# Reading a nanobody interface: mutants against a Ner family regulatory protein

The target was a Ner family regulatory protein from Enterobacterales: MNMQKTDWHTADIIAALRKKGTSLAEVSRNAGLSSSTLANALSRPWPKGEWLIARAIDVHPAEIWPSRYYHPVTHELLDREKLMRRLPHNERKTTTPTTNSTP

The starting binder was a 125-residue nanobody (VHH): EVQLVESGGGLVQPGGSLRLSCAASRFSLSDYRNYWVRQAPGKGLEWVSEISVFGKTIKYPDSVKGRFTISRDNAKNTLYLQMNSLRPEDTAVYYCAASIGRVDRYTGNFEFSYRGQGTLVTVSS

A model of the two together, with the target as the first chain:
């Protein structure tokens, strides 16, 4: 299937949240994050943040961000969960180094 | 291989009840919209219930509204359809299905990511 669908505009995401009686900041706080943290999912790929927003709207995140979930050439649905997990459960590791002091 | 397996079909008298089950393997039902659809002999598919990805929205067509109830048990990865006040016109093969997007009612095409093999429900005296 040729998936020429575009990502939702940020305004549409915010409106969808409001129609559900919530806000991005509230969803962020309810997830144990600062009020502003979940906004990062709007700016860049972040599967956990995307699922938090998608859950609040009650859709699959591939409906909101097709560009993040479908391969740009084959248009196959990507398994974004493989991108997040390395072990059977949440052995959390920072995939991005947090230290910047060791050149 | 990913499978959805329906069960619980059978013969029931008009006015009776049945509960259908659909067990999913190798994927989570709760990551998808879930559907029950049915096909009467010689007819096309008709959707009879929808539950949204996170279960917050449930929809039924007028033909079954008030008689059928969809539910999902995420711990068992199982979808259910409680069918009450059954009528002869409910006779069909019932399928469970999972999809990313909504069924396209405009074209009549049902593009499911997964669909089971079906379970027969016969409503007859």
């Amino acid at each position: 299937m040729n998936m020429q669908k575009t990502d939702w505009h940020t305004a549409d995401i915010i409106a969808a949240l409001r129609k559900k009686g919530t806000s991005l900041a509230e969803v962020s706080r309810n997830a144990g994050l600062s009020s502003s943290t979940l906004a990062n999912a709007l700016s860049r790929p972040w599967p956990k943040g995307e699922w938090l927003i998608a859950r609040a709207i009650d859709v699959h995140p591939a409906e909101i961000w097709p560009s993040r979930y479908y391969h740009p050439v084959t248009h196959e649905l990507l398994d974004r969960e493989k991108l997040m997990r390395r072990l059977p459960h949440n052995e959390r590791k920072t995939t991005t180094p947090t230290t910047n002091s060791t050149p | 291989e990913v499978q959805l397996v329906e069960s619980g079909g059978g013969l029931v008298q008009p006015g009776g009840s049945l509960r259908l089950s659909c067990a999913a393997s190798r994927f989570s039902l709760s990551d998808y919209r879930n559907y029950w659809v049915r096909q009467a002999p010689g007819k096309g598919l008709e959707w009879v219930s929808e539950i949204s990805v996170f279960g917050k929205t449930i929809k039924y067509p007028d033909s079954v509204k008030g008689r059928f109830t969809i539910s999902r048990d995420n711990a068992k990865n199982t979808l259910y359809l409680q069918m009450n006040s059954l009528r002869p016109e409910d006779t069909a093969v019932y399928y469970c299905a999972a999809s990313i997007g909504r069924v396209d009612r405009y074209t009549g095409n049902f593009e499911f990511s997964y669909r089971g093999q079906g379970t027969l429900v016969t409503v007859s005296s």

Residues are numbered sequentially along each chain, not by an antibody scheme. All structures and outcomes were computed, and none was confirmed by experiment.

The site spanned helix and loop residues of the target. The binder's CDR2 gathered around target D58: S52 hydrogen-bonded to it, while F54 added a backbone hydrogen bond and lay against target W51, R55 and D58. Binder K56 rested on D58 and hydrogen-bonded to the backbone of target R55, and binder V53 met target V59 and H60.

In CDR1, D31 touched target W51, and R33 formed a salt bridge with target E63. From CDR3, I100 nestled among target H60, A62, E63 and L77. Each mutant was built on the working design, meaning the best sequence up to that point.

## 1. G101→R

G101→R in CDR3 gave a better predicted binder. The glycine had only grazed target E63, whereas the arginine lay against target K5. The added contact may have outweighed the cost of bringing two positive charges together. R101 joined the working design.

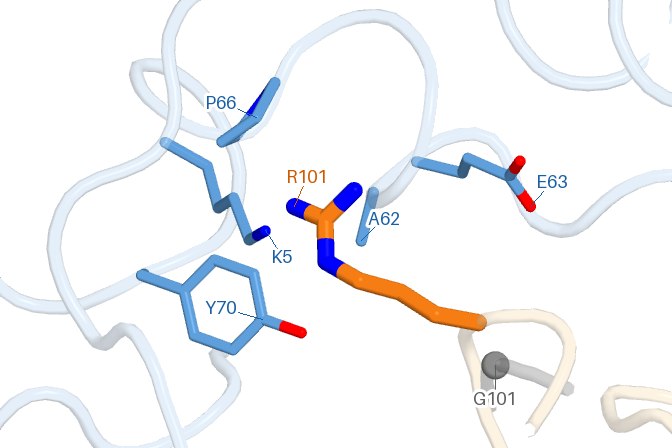
G101→R, with the old side chain gray, the new one orange, and target residues including K5 and E63 blue. The close-ups each come from a single predicted structure, whose polar contacts are dashed; the text follows the consensus of the predictions, so the two can differ.

## 2. S52→R

With S52→R in CDR2, predicted binding fell sharply. The serine had hydrogen-bonded to target D58, and the mutant could not be placed reliably on the target. Although arginine can pair with aspartate, it was probably too long for a position so close to its partner. S52 stayed.

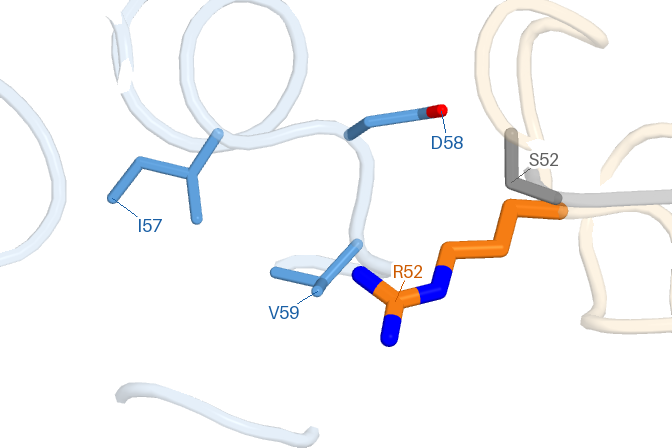
S52→R beside target I57, D58 and V59.

## 3. F54→W and K56→R

Engineered into CDR2, F54→W and K56→R greatly loosened predicted binding. The original pair had covered target W51, R55 and D58, and no dependable complex emerged without them. Both mutations kept the chemical class but added bulk, so either might have disturbed a close fit. Neither was kept.

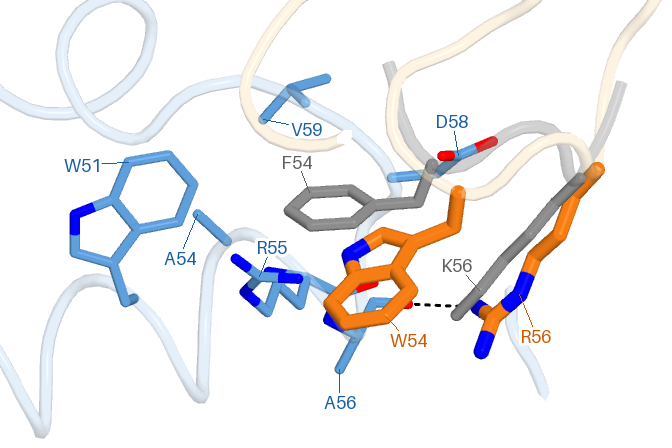
F54→W and K56→R with target W51, R55 and D58.

## 4. D31→T and I100→N

D31→T in CDR1 with I100→N in CDR3 made a far worse predicted binder, with no trustworthy placement. D31 had touched target W51, and I100 had fitted against target H60, A62 and L77. Polar asparagine may have suited that partly hydrophobic patch poorly, but the two effects could not be separated. The pair was dropped.

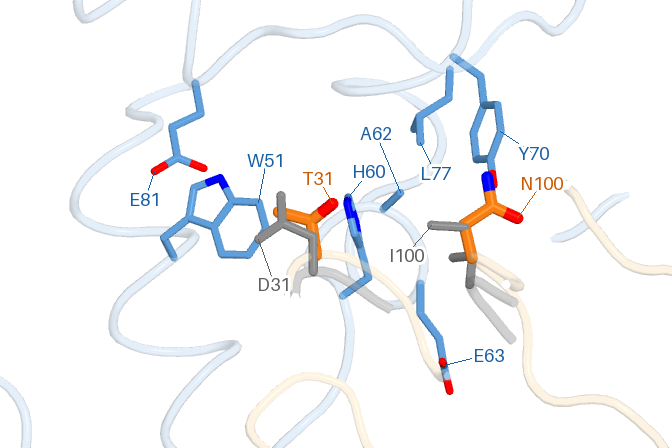
D31→T and I100→N with target W51, H60, A62 and L77.

## 5. V53→M

Modelled binding went down with V53→M in CDR2. Valine had sat against target V59, while methionine reached target W51 and H60 instead. The binder shifted, bringing its Y106 onto target M3. The longer side chain apparently displaced a better arrangement, and V53 remained.

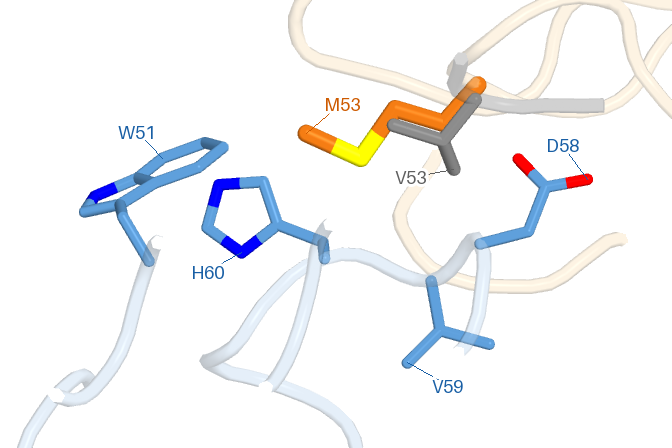
V53→M among target W51, V59 and H60.

## 6. R33→K and I100→Y

Introduced together, R33→K in CDR1 and I100→Y in CDR3 severely weakened predicted binding and left the binder's position uncertain. Lysine might not have reproduced arginine's salt bridge to target E63, or tyrosine might have crowded target H60, A62 and L77. The working design was unchanged.

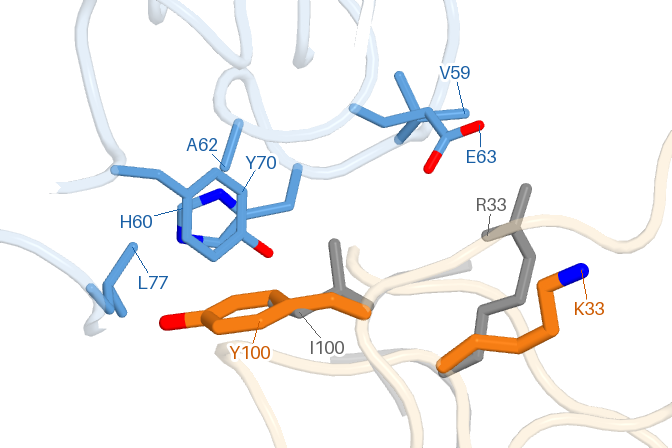
R33→K and I100→Y with target H60, A62, E63 and L77.

## 7. D31→F

D31→F in CDR1 produced a worse binder in the prediction. The ring kept the contact with target W51 and added target R80 and M84, while the binder moved and its F54 met target A54. Touching more residues did not help, perhaps because the movement compromised the fit elsewhere. D31 was retained.

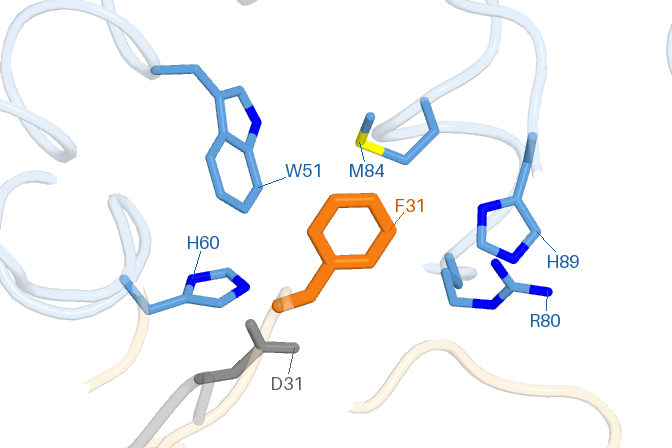
D31→F near target W51, R80 and M84.

## 8. I100→L

With I100→L in CDR3, expected binding dropped steeply. Isoleucine's packing against target H60, A62 and L77 gave way to no reliable arrangement. Leucine has the same size and similar hydrophobicity but branches one carbon farther out, which suggested that shape mattered here. I100 stayed.

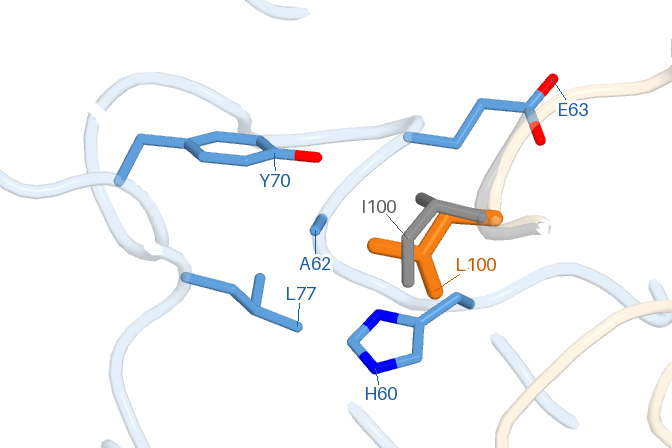
I100→L laid onto the earlier design's pose, with target H60, A62 and L77.

## 9. I100→F and R101→Y

Built into CDR3, I100→F and R101→Y greatly loosened modelled binding, and no convincing complex formed. Rings replaced both the isoleucine on target H60, A62 and L77 and the arginine on target K5. Given the leucine result, a misfit at binder position 100 was plausible, though not isolated here. Both were discarded.

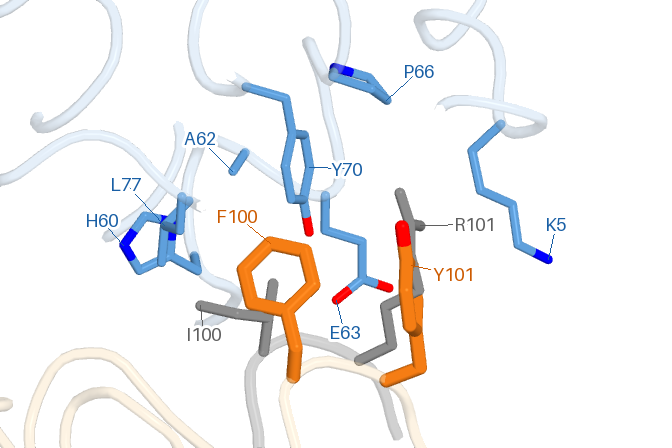
I100→F and R101→Y with target K5, H60, A62 and L77.

## 10. K56→H and T57→R

K56→H with T57→R, both in CDR2, gave a worse predicted binder. In a shifted complex, both new residues made backbone hydrogen bonds with target D58, which T57 had only brushed. However, lysine's bond to the target R55 backbone disappeared, and binder R57 came near the similarly charged target K20. Either could explain the loss, and neither mutation was kept.

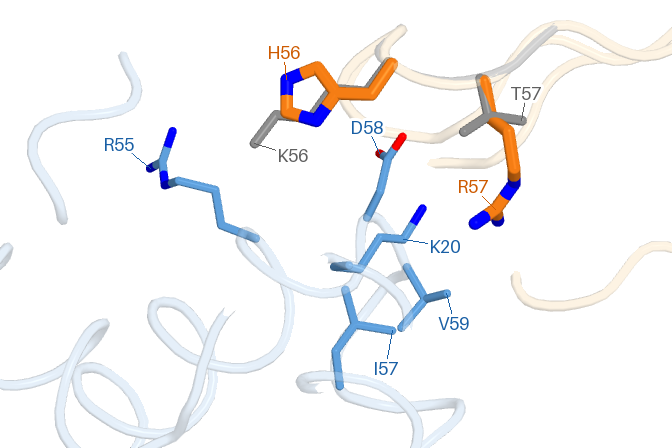
K56→H and T57→R with target K20, R55 and D58, the old binder laid onto the new pose.

## 11. R101→D

Predicted binding stayed roughly put with R101→D in CDR3. Aspartate turned the like-charge contact with target K5 into a salt bridge, but sat near negatively charged target E63. Binder F54 also picked up target A54. Between oppositely charged neighbors, attraction and repulsion may have offset each other. The working design kept R101.

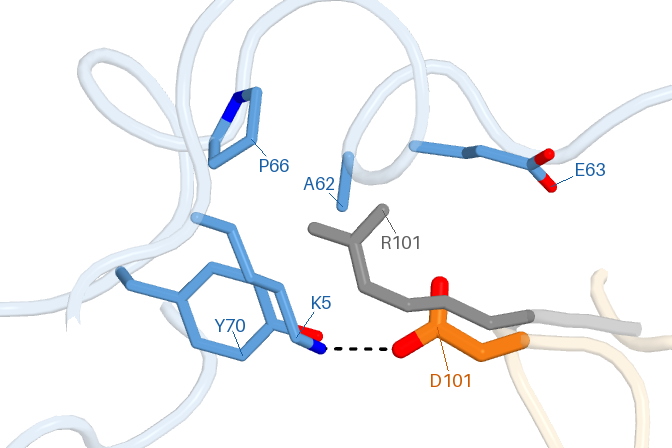
R101→D with target K5 and E63.

## 12. D31→E and R102→P

Added to the working design, D31→E in CDR1 and R102→P in CDR3 tightened predicted binding. Glutamate still rested on target W51, and proline, like the arginine before it, scarcely met target E63. Binder R101 no longer held its charge close to target K5. That relief, glutamate's reach or a stiffer loop might have helped, but neither mutation could be credited alone. Both were carried forward.

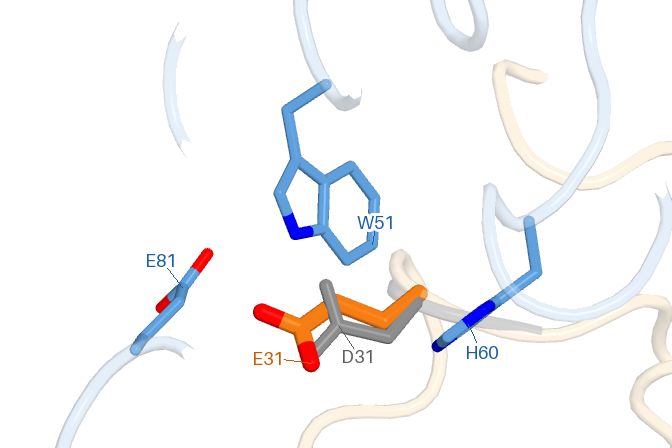
D31→E with target W51, H60 and E81.

## 13. E31→F and I100→R

E31→F in CDR1 plus I100→R in CDR3 yielded a far worse predicted binder, with no credible placement. E31 had contacted target W51, and I100 target H60 and A62. Phenylalanine at binder position 31 had already fared poorly, and a long, charged side chain at 100 probably added to the trouble. The pair was set aside.

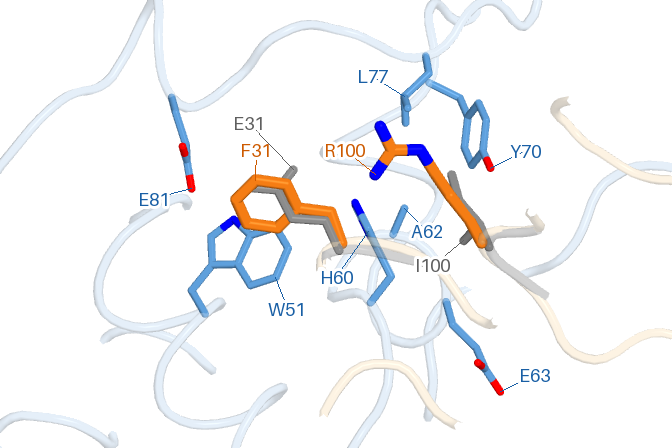
E31→F and I100→R laid onto the earlier design's pose, with target W51, H60 and A62.

## 14. S113→D

Computed binding went up with S113→D in CDR3. Neither residue made a consistent contact with the target, so the contacts did not explain the gain. D113 entered the working design.

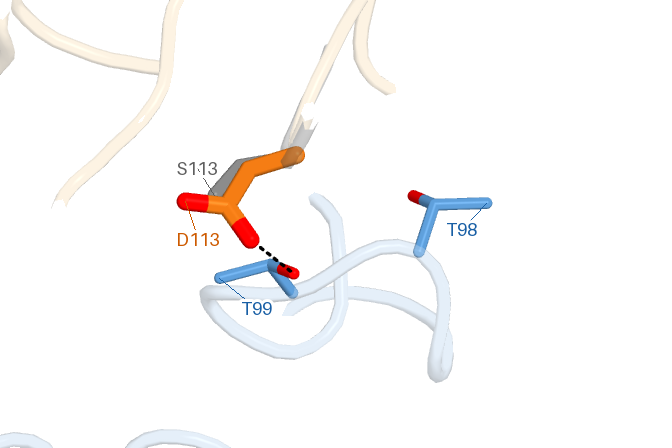
S113→D with target T98 and T99, the old binder laid onto the new pose.

## 15. D113→T

Placed at the same CDR3 position, D113→T greatly weakened predicted binding. The binder shifted, although threonine, like aspartate, had no lasting hold on the target. An indirect effect on loop shape was possible, but the contacts offered no explanation. D113 stayed.

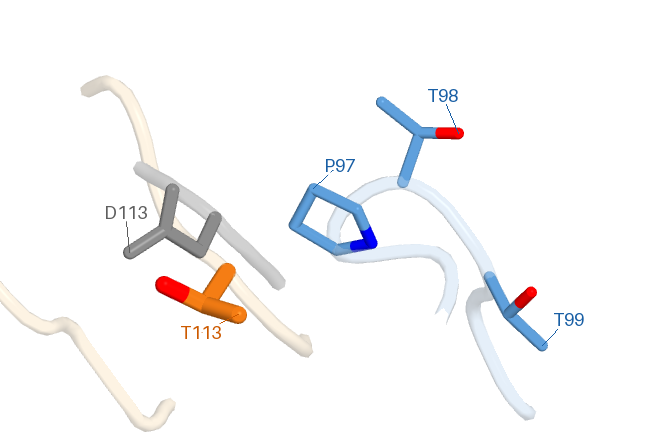
D113→T with target P97, T98 and T99.

## 16. K56→L

K56→L in CDR2 made a worse modelled binder. Leucine still leaned on target D58 but could not hydrogen-bond to the backbone of target R55. Lysine's charged tip therefore seemed to supply something that hydrocarbon packing alone could not. K56 was retained.

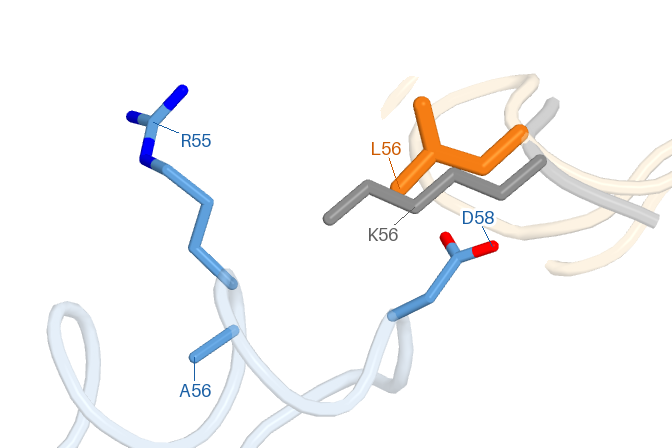
K56→L beside target R55, A56 and D58.

## 17. S52→G and V53→A

With S52→G and V53→A in CDR2, predicted binding fell a long way. Glycine lost serine's hydrogen bond to target D58, while alanine kept the contact with target V59. The binder resettled, with its A53, G55 and K56 making backbone hydrogen bonds to target D58 and its T57 bonding to target K20. These bonds apparently could not replace the original side-chain fit, and neither mutation was kept.

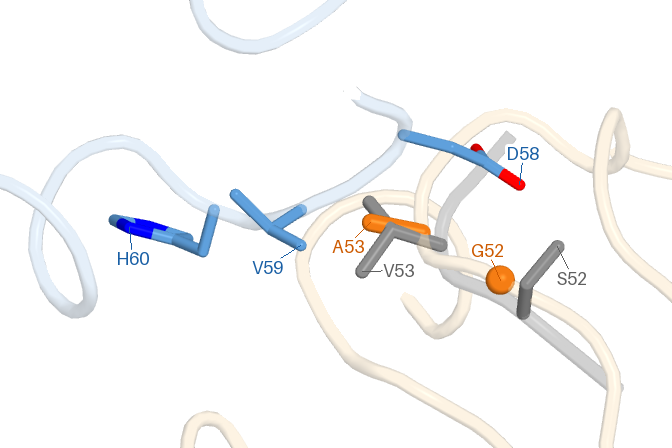
S52→G and V53→A with target D58, V59 and H60.

## 18. I100→T

Engineered into CDR3, I100→T greatly loosened predicted binding. Threonine kept target H60, A62 and L77 and hydrogen-bonded to target Y70, but lost target E63. As the binder moved, its Y32 met target H60 and L77, its V53 met H60, and its R101 left target K5. Threonine branches like isoleucine but is smaller and more polar, so branching alone seemed insufficient. I100 remained.

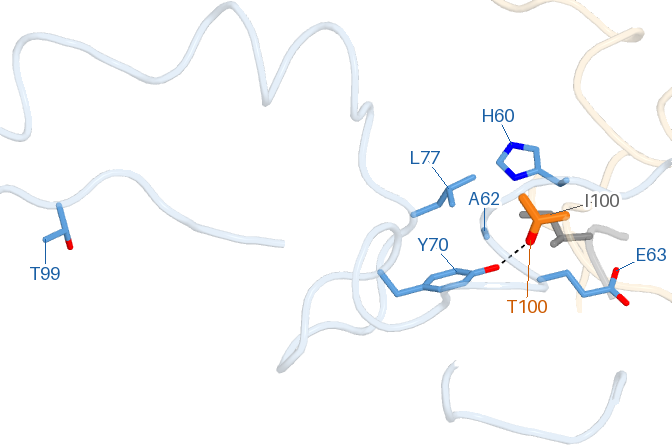
I100→T among target H60, A62, E63, Y70 and L77.

## What the predictions favor

The best design carried D31→E, G101→R, R102→P and S113→D. It had a confidently modelled interface and was predicted to bind far better than the start.

Its sequence was: EVQLVESGGGLVQPGGSLRLSCAASRFSLSEYRNYWVRQAPGKGLEWVSEISVFGKTIKYPDSVKGRFTISRDNAKNTLYLQMNSLRPEDTAVYYCAASIRPVDRYTGNFEFDYRGQGTLVTVSS

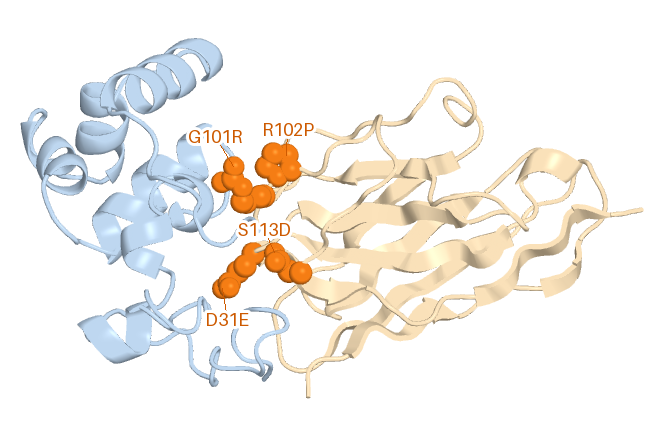
The final complex, with the target pale blue, the binder pale orange, and side chains that differ from the start as orange spheres.

Against this target, the predictions favor a CDR2 closely fitted around target D58. That means a small hydrogen-bonding serine at binder position 52, a compact valine at 53 against target V59, a phenylalanine at 54 across target W51 and R55, and a lysine at 56 reaching the target R55 backbone. Binder R33 supplies the salt bridge to target E63, although it and F54 were never changed alone. Binder position 100 calls for isoleucine against target H60, A62, E63 and L77, since every mutant that replaced it fared far worse.

The predicted gains lay around this core. They favor glutamate at binder position 31 together with proline at 102, a side chain of either charge at 101 that reaches target K5, and aspartate at 113 for reasons the contacts leave open. They argue against enlarging binder positions 52 or 53, shrinking both together, removing the charged tip at 56, or placing phenylalanine at 31 or threonine at 113. Extra contacts gained by shifting the binder repeatedly failed to make up for the fit that was lost.